Client: I have an antibody Fv designed against a PilZ domain-containing protein from Pseudovibrio.

The target is: MSESDSATETSERRRVRRRRTLKEGRIVFASQSMVFDCVIRDLSDFGARLKMETTIDIPDEFTLYLVHLRQRVQTEVRWRTADTLGVEFVGEKETVSSLMKI

The starting design is: VH: QVQLVESGGGVVRPGRSLRLSCAASGFTFSKNAMNWVRQAPGKGLEWVAYISARGTHTYYRDSVKGRFTISRDDSKNTLYLQMNSLRTEDTAVYYCARFGELETPSGIYHRAIDVWGLGTTVTVSS VL: DIVMTQSPLSLSVTPGEPASISCRSSQSLVRAGGFSLLDWYLQKPGHSPQLLIYLVSNRASGVPDRFSGSGSGTEYTLKISRVEAEDVGVYYCMQMRLGSSTFGQGTKLEIK

This is the structural model for those sequences.
């Protein structure tokens, strides 16, 4: 692992570590052709707050992968800001045995 | 001008079917989630059904599940409500209602029903 | 389903006086991020409903500043600082949990 770290790479590694300690999520849509990373905050049985660098290209309907739980769930956005989505879950969370495929 | 116009209401006997339509104009219909809301004579508002902007998620109040179907045809800018096995308690004015996106002063975008149609009356009686 | 209970169900107000309508939910309406998904609607006699207040406290376009909304958790309030004749109608709160949106019973406002 170690690539040659520059200031940019060091900043990117710190962001990744913070995401892992704050519950990693993946937003997937367009028949799995689009994937965006996010940090899951305020997780409940009914919804979550998702933090990311920008919400501009994220649609209001997508699949959310709860990486730390190895689950996925259909999701609708209920509110957003420039860097945050408030979402509610559609139906039940499903256990995912092949997270590597997303 | 943003407009929603319902049609297809009428008087029918219990057990029959009706199909309501809602013609949308003045906005990009495919970008908005839509609702049906009803109001029985002399009563309050009652949410009936929801369809997401892409049509991938639908929801119904419990009393109409299995009898009513919400659908949309984005090529015709039209929302539908197919109402089967009608009961007298379904008698109401039915409103087509748009979830619009509204910004707060602090930069939060929230969906609220910002446009209502004029309503179409459904009467179910023996 | 989340039950929305309004109080009072009817009120009669002298023009120029304040009015207050409360809305209580059977469960907290606070969603992820700390926001409550609660809106207020007004239905004037003979008309379709119209949006009055969105996201607890934000006035819809064209709504006078005498209308204000507040609340959190399970308790929400709509206030009119000085009631005018054009404010007559039925006021509804609405919560918007996905798949189970519900309205309050409505509060009829009349002029004395």
């Amino acid at each position: 692992m170690s690539e040659s770290d520059s200031a940019t790479e060091t900043s990117e590694r710190r962001r990744v570590r913070r995401r892992r300690t704050l519950k990693e999520g993946r937003i997937v849509f367009a028949s799995q052709s689009m994937v965006f990373d996010c940090v899951i905050r305020d997780l409940s049985d009914f919804g979550a707050r998702l933090k990311m660098e920008t919400t501009i290209d994220i649609p209001d309907e997508f699949t959310l992968y709860l990486v730390h739980l190895r689950q996925r769930v259909q999701t609708e956005v209920r509110w957003r800001t420039a860097d945050t989505l408030g979402v509610e879950f559609v139906g039940e969370k499903e256990t995912v045995s092949s997270l590597m495929k997303i | 001008q943003v407009q929603l116009v319902e049609s297809g209401g009428g008087v029918v006997r219990p057990g029959r079917s009706l199909r309501l339509s809602c013609a949308a104009s003045g906005f990009t219909f495919s970008k908005n989630a839509m609702n049906w809301v009803r109001q029985a004579p002399g009563k309050g508002l009652e949410w009936v059904a929801y369809i997401s902007a892409r049509g991938t998620h639908t929801y119904y109040r419990d009393s109409v599940k299995g009898r009513f179907t919400i659908s949309r045809d984005d090529s015709k800018n039209t929302l539908y409500l197919q109402m089967n096995s009608l009961r007298t308690e379904d008698t109401a004015v039915y409103y087509c209602a748009r979830f619009g996106e509204l910004e707060t002063p602090s930069g939060i975008y929230h969906r609220a029903i910002d446009v209502w149609g004029l309503g179409t009356t459904v009467t179910v009686s023996s | 389903d989340i039950v929305m209970t309004q109080s009072p169900l009817s009120l009669s107000v002298t023009p120029g006086e304040p009015a207050s309508i409360s809305c209580r939910s059977s469960q907290s309406l606070v969603r992820a991020g700390g926001f409550s998904l609660l809106d207020w609607y007004l239905q004037k006699p003979g008309h379709s409903p119209q949006l009055l207040i969105y996201l607890v406290s934000n006035r819809a376009s064209g709504v006078p500043d005498r209308f204000s909304g507040s609340g959190s958790g399970t308790e929400y309030t709509l206030k009119i600082s000085r009631v005018e004749a054009e404010d007559v109608g039925v006021y509804y709160c609405m919560q918007m949990r996905l798949g189970s949106s519900t309205f309050g019973q409505g509060t009829k406002l009349e002029i004395k």

How does it sit?

Consultant: The structures and outcomes here are all computed, and none has been measured. Numbering runs sequentially along each chain.

Heavy CDR2 meets two target glutamates: heavy Ser52, Thr56 and the backbone of Ala53 and Arg54 hydrogen-bond to Glu61, while heavy Tyr50 and His57 bond to Glu76. In heavy CDR3, Arg111 forms a salt bridge with target Glu76. Heavy Ile108 and light Phe35 rest against target Trp79, light Leu37 and Met96 meet target Arg78, and light Arg31 pairs with target Glu88.

Client: Taking that as the working design, how does histidine in place of light Leu98 compare?

Consultant: It probably underperforms. The leucine lies against target Glu76 and Glu88, with its backbone bonded to the latter. The variant cannot be placed reliably, so a poorer fit of the polar ring is only a guess. Leucine stays.

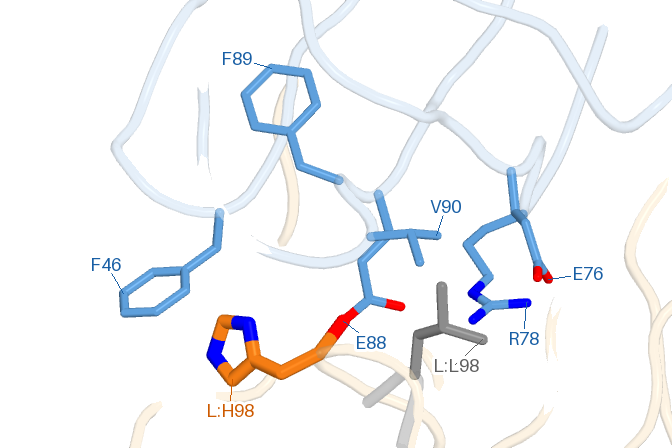
Histidine in place of light Leu98 near target Glu76 and Glu88, with the old side chain gray, the new orange and target residues blue. Dashes in these pictures mark polar contacts in a single prediction; the discussion ignores those that don't recur across predictions.

Client: Do lysine in place of heavy Tyr50 and phenylalanine in place of heavy Ile108 improve complementarity?

Consultant: No, predicted binding worsens greatly. The tyrosine bonds to target Glu76 and the isoleucine leans on target Trp79, so two separate patches are altered. No dependable structure emerges, and neither change can be blamed alone.

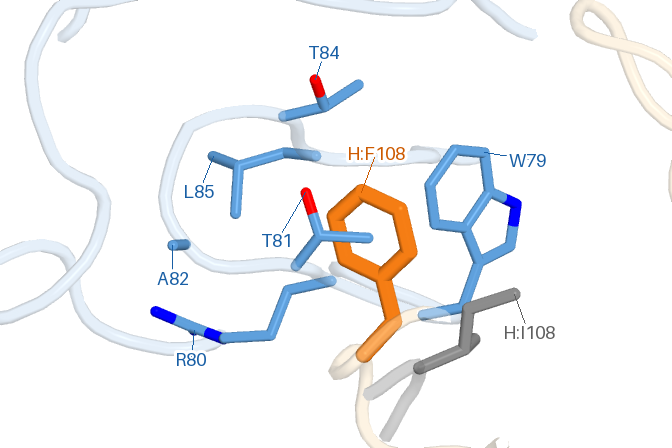
Phenylalanine in place of heavy Ile108 near target Trp79 and Arg80, with the variant laid onto the earlier design's pose.

Client: Characterise the effect of leucine in place of heavy His57.

Consultant: Very unfavourable for predicted binding. Histidine touches target Glu61, Glu76 and Val90 and hydrogen-bonds to Glu76. A leucine side chain cannot make that bond, which may be the cause, though how this variant sits is uncertain.

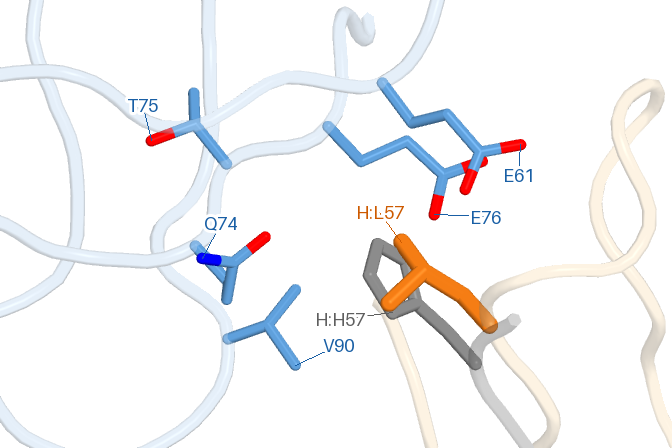
Leucine in place of heavy His57 near target Glu61, Glu76 and Val90.

Client: Suppose I claim that tyrosine in place of heavy His110 makes a better binder. Do you agree?

Consultant: I agree, it is predicted to bind far better, and it becomes the working design. Histidine only grazes target Arg78, and tyrosine only grazes Arg78 and Trp79, so direct contact explains little. Next door, however, heavy Arg111 gains contact with target Asp60 and Arg78, including a hydrogen bond between its backbone and that of Arg78. The tyrosine may help the loop settle along that target strand.

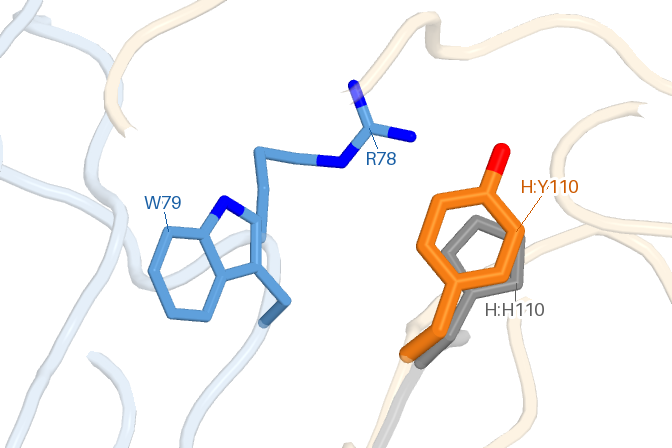
Tyrosine in place of heavy His110 near target Arg78 and Trp79.

Client: Is proline in place of heavy Ile108 an upgrade or a downgrade?

Consultant: A large predicted downgrade. Isoleucine gives target Trp79 a hydrophobic partner. Proline is shorter and restricts the backbone, which might also disturb the bond from neighbouring heavy Tyr109 to target Arg80, but there is no trustworthy pose to confirm it.

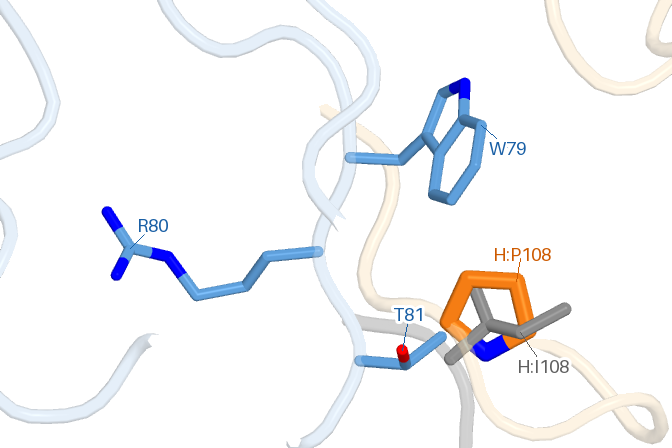
Proline in place of heavy Ile108 near target Trp79, Arg80 and Thr81.

Client: Is binding preserved with arginine in place of heavy His57?

Consultant: Yes, predicted binding is essentially preserved. Arginine replaces the hydrogen bond to target Glu76 with a salt bridge and bonds to target Gln74 and the backbone of Phe62 and Thr75, while giving up Val90. Keeping a polar partner for Glu76 seems to matter more than adding bonds. Histidine stays.

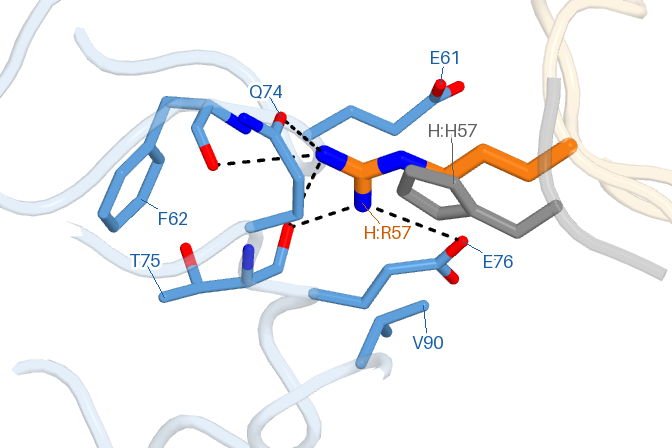
Arginine in place of heavy His57 near target Phe62, Gln74, Thr75 and Glu76.

Client: Evaluate aspartate in place of heavy Ala53 against the working design.

Consultant: It probably does worse. The backbone bond to target Glu61 survives, but the new carboxylate sits near target Asp60 and Glu61, and heavy Arg54 loses a salt bridge to Glu61. Repulsion from this acidic patch is the likely reason.

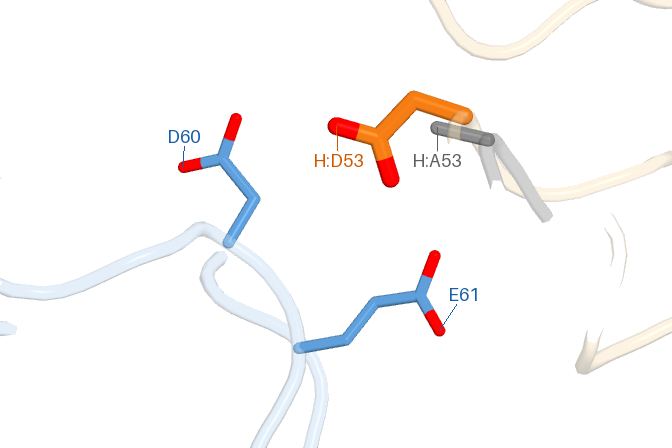
Aspartate in place of heavy Ala53 near target Asp60 and Glu61.

Client: Does the fit improve with asparagine in place of heavy Ser52 and leucine in place of light Phe35?

Consultant: No, modelled binding is much worse. Serine bonds to target Glu61 and phenylalanine lies against target Trp79. With no reliable placement for the variant, I cannot tell whether one change or the combination is responsible.

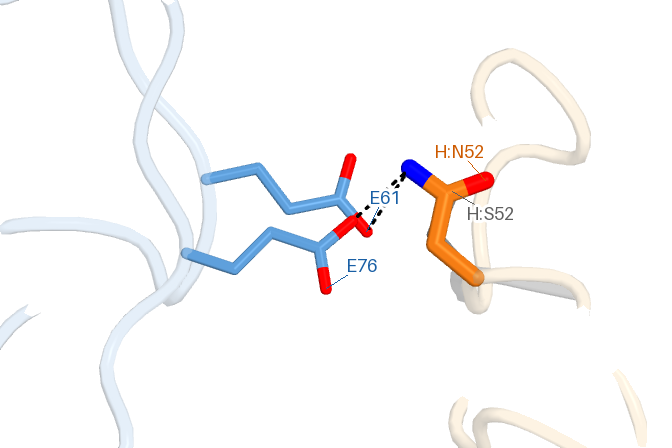
Asparagine in place of heavy Ser52 near target Glu61 and Glu76.

Client: What is the effect of tryptophan in place of light Phe35?

Consultant: Unfavourable: binding is expected to suffer. Either ring contacts target Trp79, but with tryptophan the backbone of light Ala32 loses its hydrogen bond to that residue. The bulkier ring may nudge light CDR1 out of position.

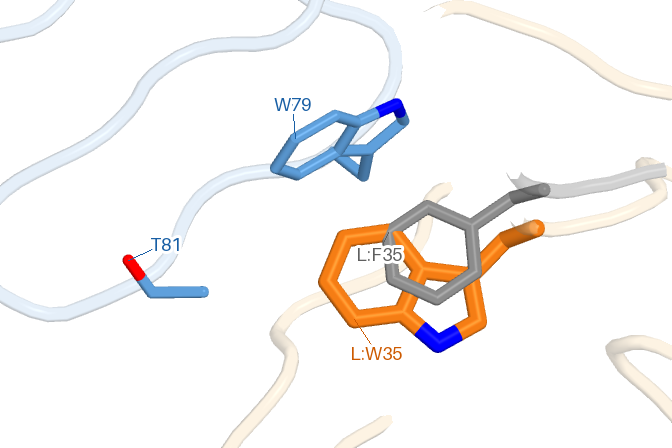
Tryptophan in place of light Phe35 near target Trp79 and Thr81.

Client: Agree or disagree: histidine in place of heavy Ser52 gives a better binder.

Consultant: Disagree; it is predicted to bind far worse. Histidine presses against target Glu61 and Glu76 without serine's hydrogen bond, and heavy Ala53 and Arg54 lose their backbone bonds to Glu61. The ring seems too large for the loop to keep cradling that carboxylate.

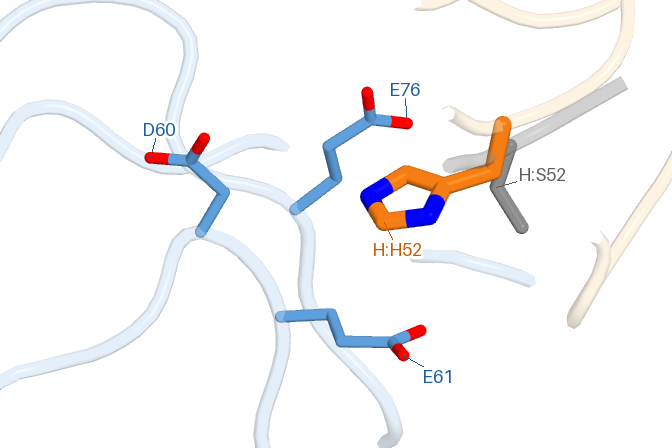
Histidine in place of heavy Ser52 near target Asp60, Glu61 and Glu76.

Client: Upgrade or downgrade for valine in place of heavy His57?

Consultant: A steep downgrade in the predictions. Valine keeps the contact with target Val90 but neither touches nor bonds to Glu76. Together with leucine and arginine, this suggests the position needs a hydrogen-bond donor that reaches the glutamate.

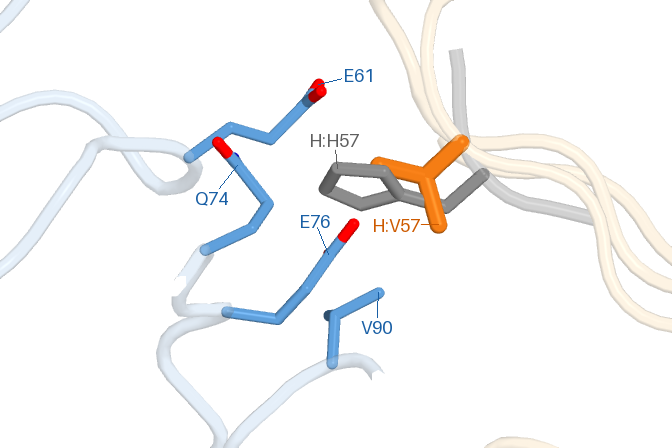
Valine in place of heavy His57 near target Glu76 and Val90.

Client: Does binding hold with leucine in place of heavy Ser52 and lysine in place of heavy Ala53?

Consultant: No, predicted binding is reduced. Lysine makes a salt bridge with target Asp60, and leucine touches target Glu61 and Glu76. But the hydrogen bonds to Glu61 from both positions and from heavy Arg54 disappear, as does the one from heavy His57 to Glu76. The new charge pairing apparently cannot cover those losses, though the effects of the changes are not separated.

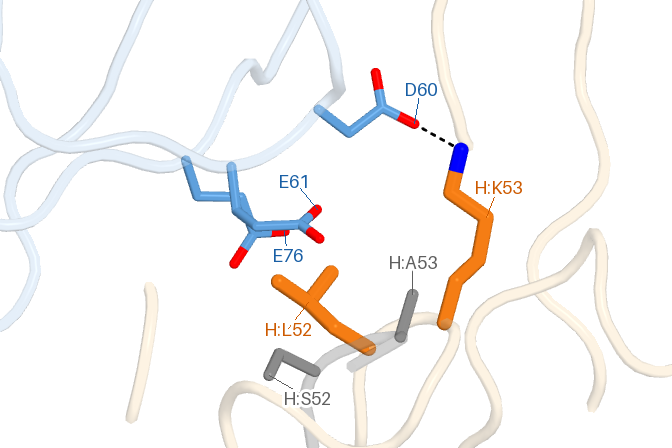
Leucine in place of heavy Ser52 and lysine in place of heavy Ala53 near target Asp60, Glu61 and Glu76.

Client: How does a variant with asparagine in place of heavy Tyr109 and glycine in place of light Phe35 compare?

Consultant: It probably falls far short of the working design. Asparagine retains the backbone bond to target Arg80. Glycine has no side chain to offer target Trp79, and light Ala32 loses hold of target Arg49 and Trp79. That points toward the glycine without clearing the asparagine.

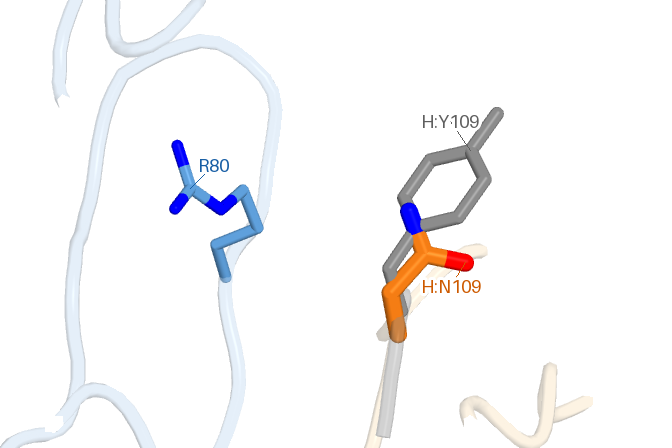
Asparagine in place of heavy Tyr109 near target Arg80.

Client: Do leucine in place of light Phe35 and threonine in place of light Arg97 improve complementarity?

Consultant: Yes, predicted binding improves, and both enter the working design. Leucine keeps the contact with target Trp79. The arginine only brushes target Arg78 and Glu88, whereas threonine settles against target Phe46. Heavy Tyr110 now also lies against target Arg78 and Trp79 and hydrogen-bonds to Arg78. Removing a positive charge near Arg78 may help, but neither change can take sole credit.

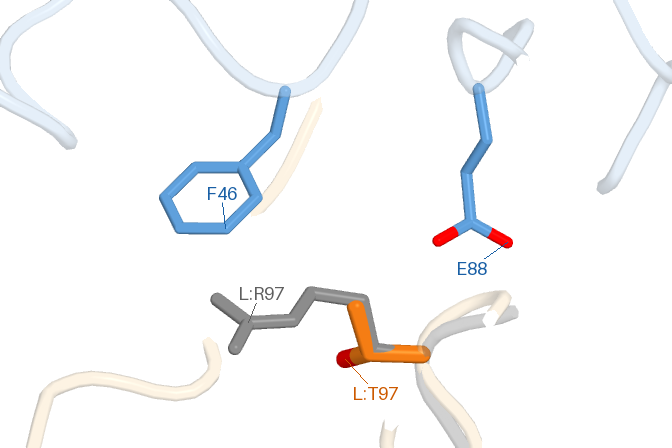
Threonine in place of light Arg97 near target Phe46 and Glu88, with the old binder laid onto the new pose.

Client: Characterise glutamine in place of light Gly34 together with tyrosine in place of light Thr97.

Consultant: Neutral: computed binding is about the same. Glutamine reaches target Arg49, where glycine has no lasting contact. Tyrosine still meets target Phe46, adds Glu88, and bonds to the backbone of Phe46 and Phe89. Meanwhile light Ala32 shifts off target Ala48 and Arg49, and heavy Ala53 loses its bond to target Glu61. Gains and losses may cancel, and neither change is kept.

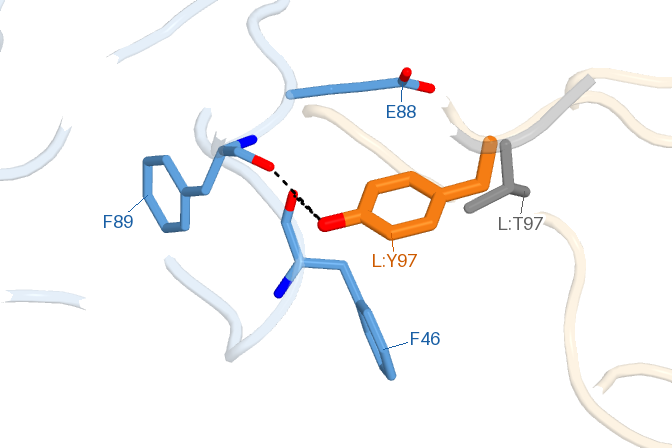
Tyrosine in place of light Thr97 near target Phe46, Glu88 and Phe89.

Client: Would you agree that asparagine in place of heavy Ser52, alone, makes a better binder?

Consultant: I disagree; it is predicted to be about equal, so serine stays. In this working design serine only skims target Glu61 and Glu76. Asparagine bonds to Glu61 while heavy Thr56 stops doing so, plausibly an even trade. Light Leu35 is present too, so the earlier poor result for that pair seems to depend on the surrounding sequence.

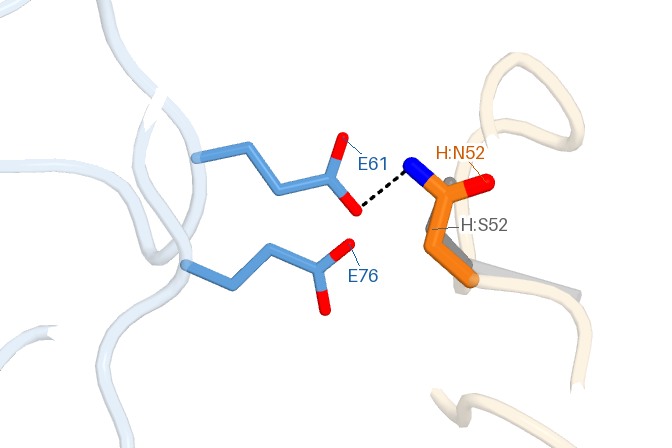
Asparagine in place of heavy Ser52 beside target Glu61 and Glu76.

Client: Is asparagine in place of heavy Arg111 a step up or down?

Consultant: A predicted step down. Arginine here forms a salt bridge with target Asp60 and hydrogen-bonds to target Val77 and Arg78. The shorter, neutral asparagine hardly reaches them, and heavy Phe99 and Tyr110 also lose Arg78. The arginine, which stays, appears to anchor the loop.

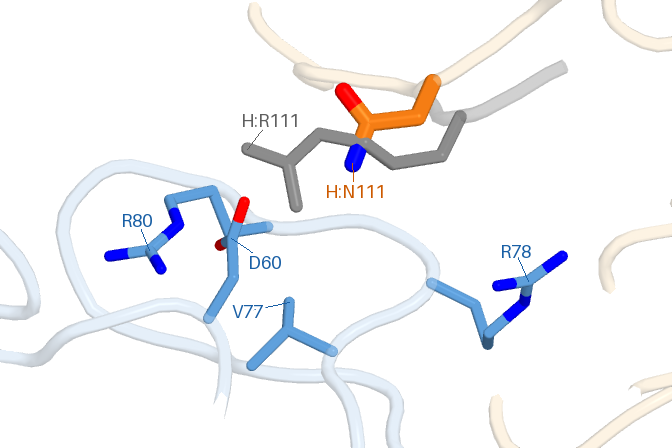
Asparagine in place of heavy Arg111 near target Asp60, Val77 and Arg78.

Client: Is binding preserved with aspartate in place of light Arg31?

Consultant: Preserved and improved, by prediction, so the change is kept. In the working design arginine rests on target Phe46; aspartate instead hydrogen-bonds to target Trp79. Light Ala32 loses its bond to Trp79 and its contact with target Arg49, and light Gly33 its bond to target Asp42, so the contacts do not fully explain the gain. A negative charge may better suit the nearby target Arg16 and Arg18.

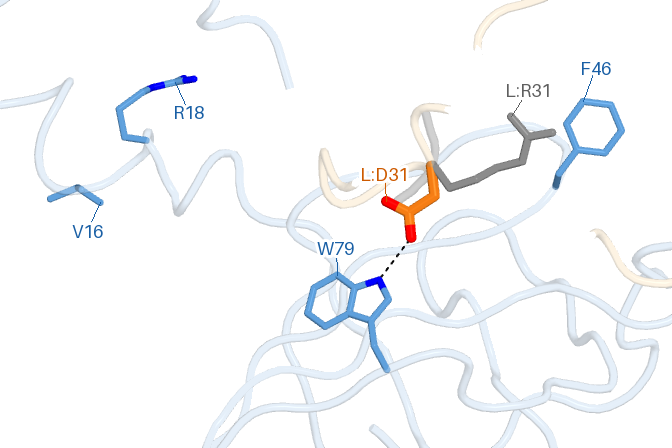
Aspartate in place of light Arg31 near target Arg18, Phe46 and Trp79.

Client: Which design is best overall?

Consultant: The one carrying heavy Tyr110 and light Asp31, Leu35 and Thr97. It is predicted to bind far better than the start, with a confidently modelled interface.

Its sequence is: VH: QVQLVESGGGVVRPGRSLRLSCAASGFTFSKNAMNWVRQAPGKGLEWVAYISARGTHTYYRDSVKGRFTISRDDSKNTLYLQMNSLRTEDTAVYYCARFGELETPSGIYYRAIDVWGLGTTVTVSS VL: DIVMTQSPLSLSVTPGEPASISCRSSQSLVDAGGLSLLDWYLQKPGHSPQLLIYLVSNRASGVPDRFSGSGSGTEYTLKISRVEAEDVGVYYCMQMTLGSSTFGQGTKLEIK

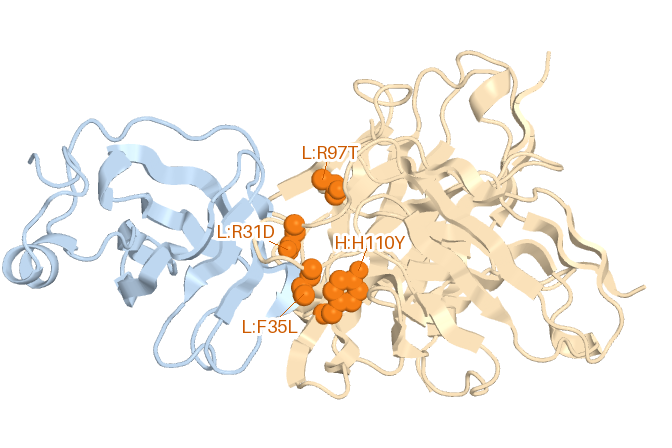
The whole final complex, with the target pale blue, the binder pale orange and side chains that differ from the start as orange spheres.

Client: What does this target want from a binder?

Consultant: At target Glu61 and Glu76, the predictions favour hydrogen-bond donors: a compact polar residue at heavy 52 and histidine or arginine at heavy 57, alongside heavy Tyr50 and Thr56. Along target Val77 to Arg80, they favour tyrosine at heavy 110 and arginine at heavy 111, which also reaches target Asp60. Around target Trp79, they favour moderately sized hydrophobic side chains at heavy 108 and light 35, with aspartate at light 31. Threonine at light 97 shows its benefit together with light Leu35.

They argue against bulk at heavy 52, negative charge at heavy 53, aliphatic residues at heavy 57, proline at heavy 108, tryptophan at light 35 and histidine at light 98. Added contacts bring no predicted gain by themselves, particularly when they cost hydrogen bonds to the target's glutamates.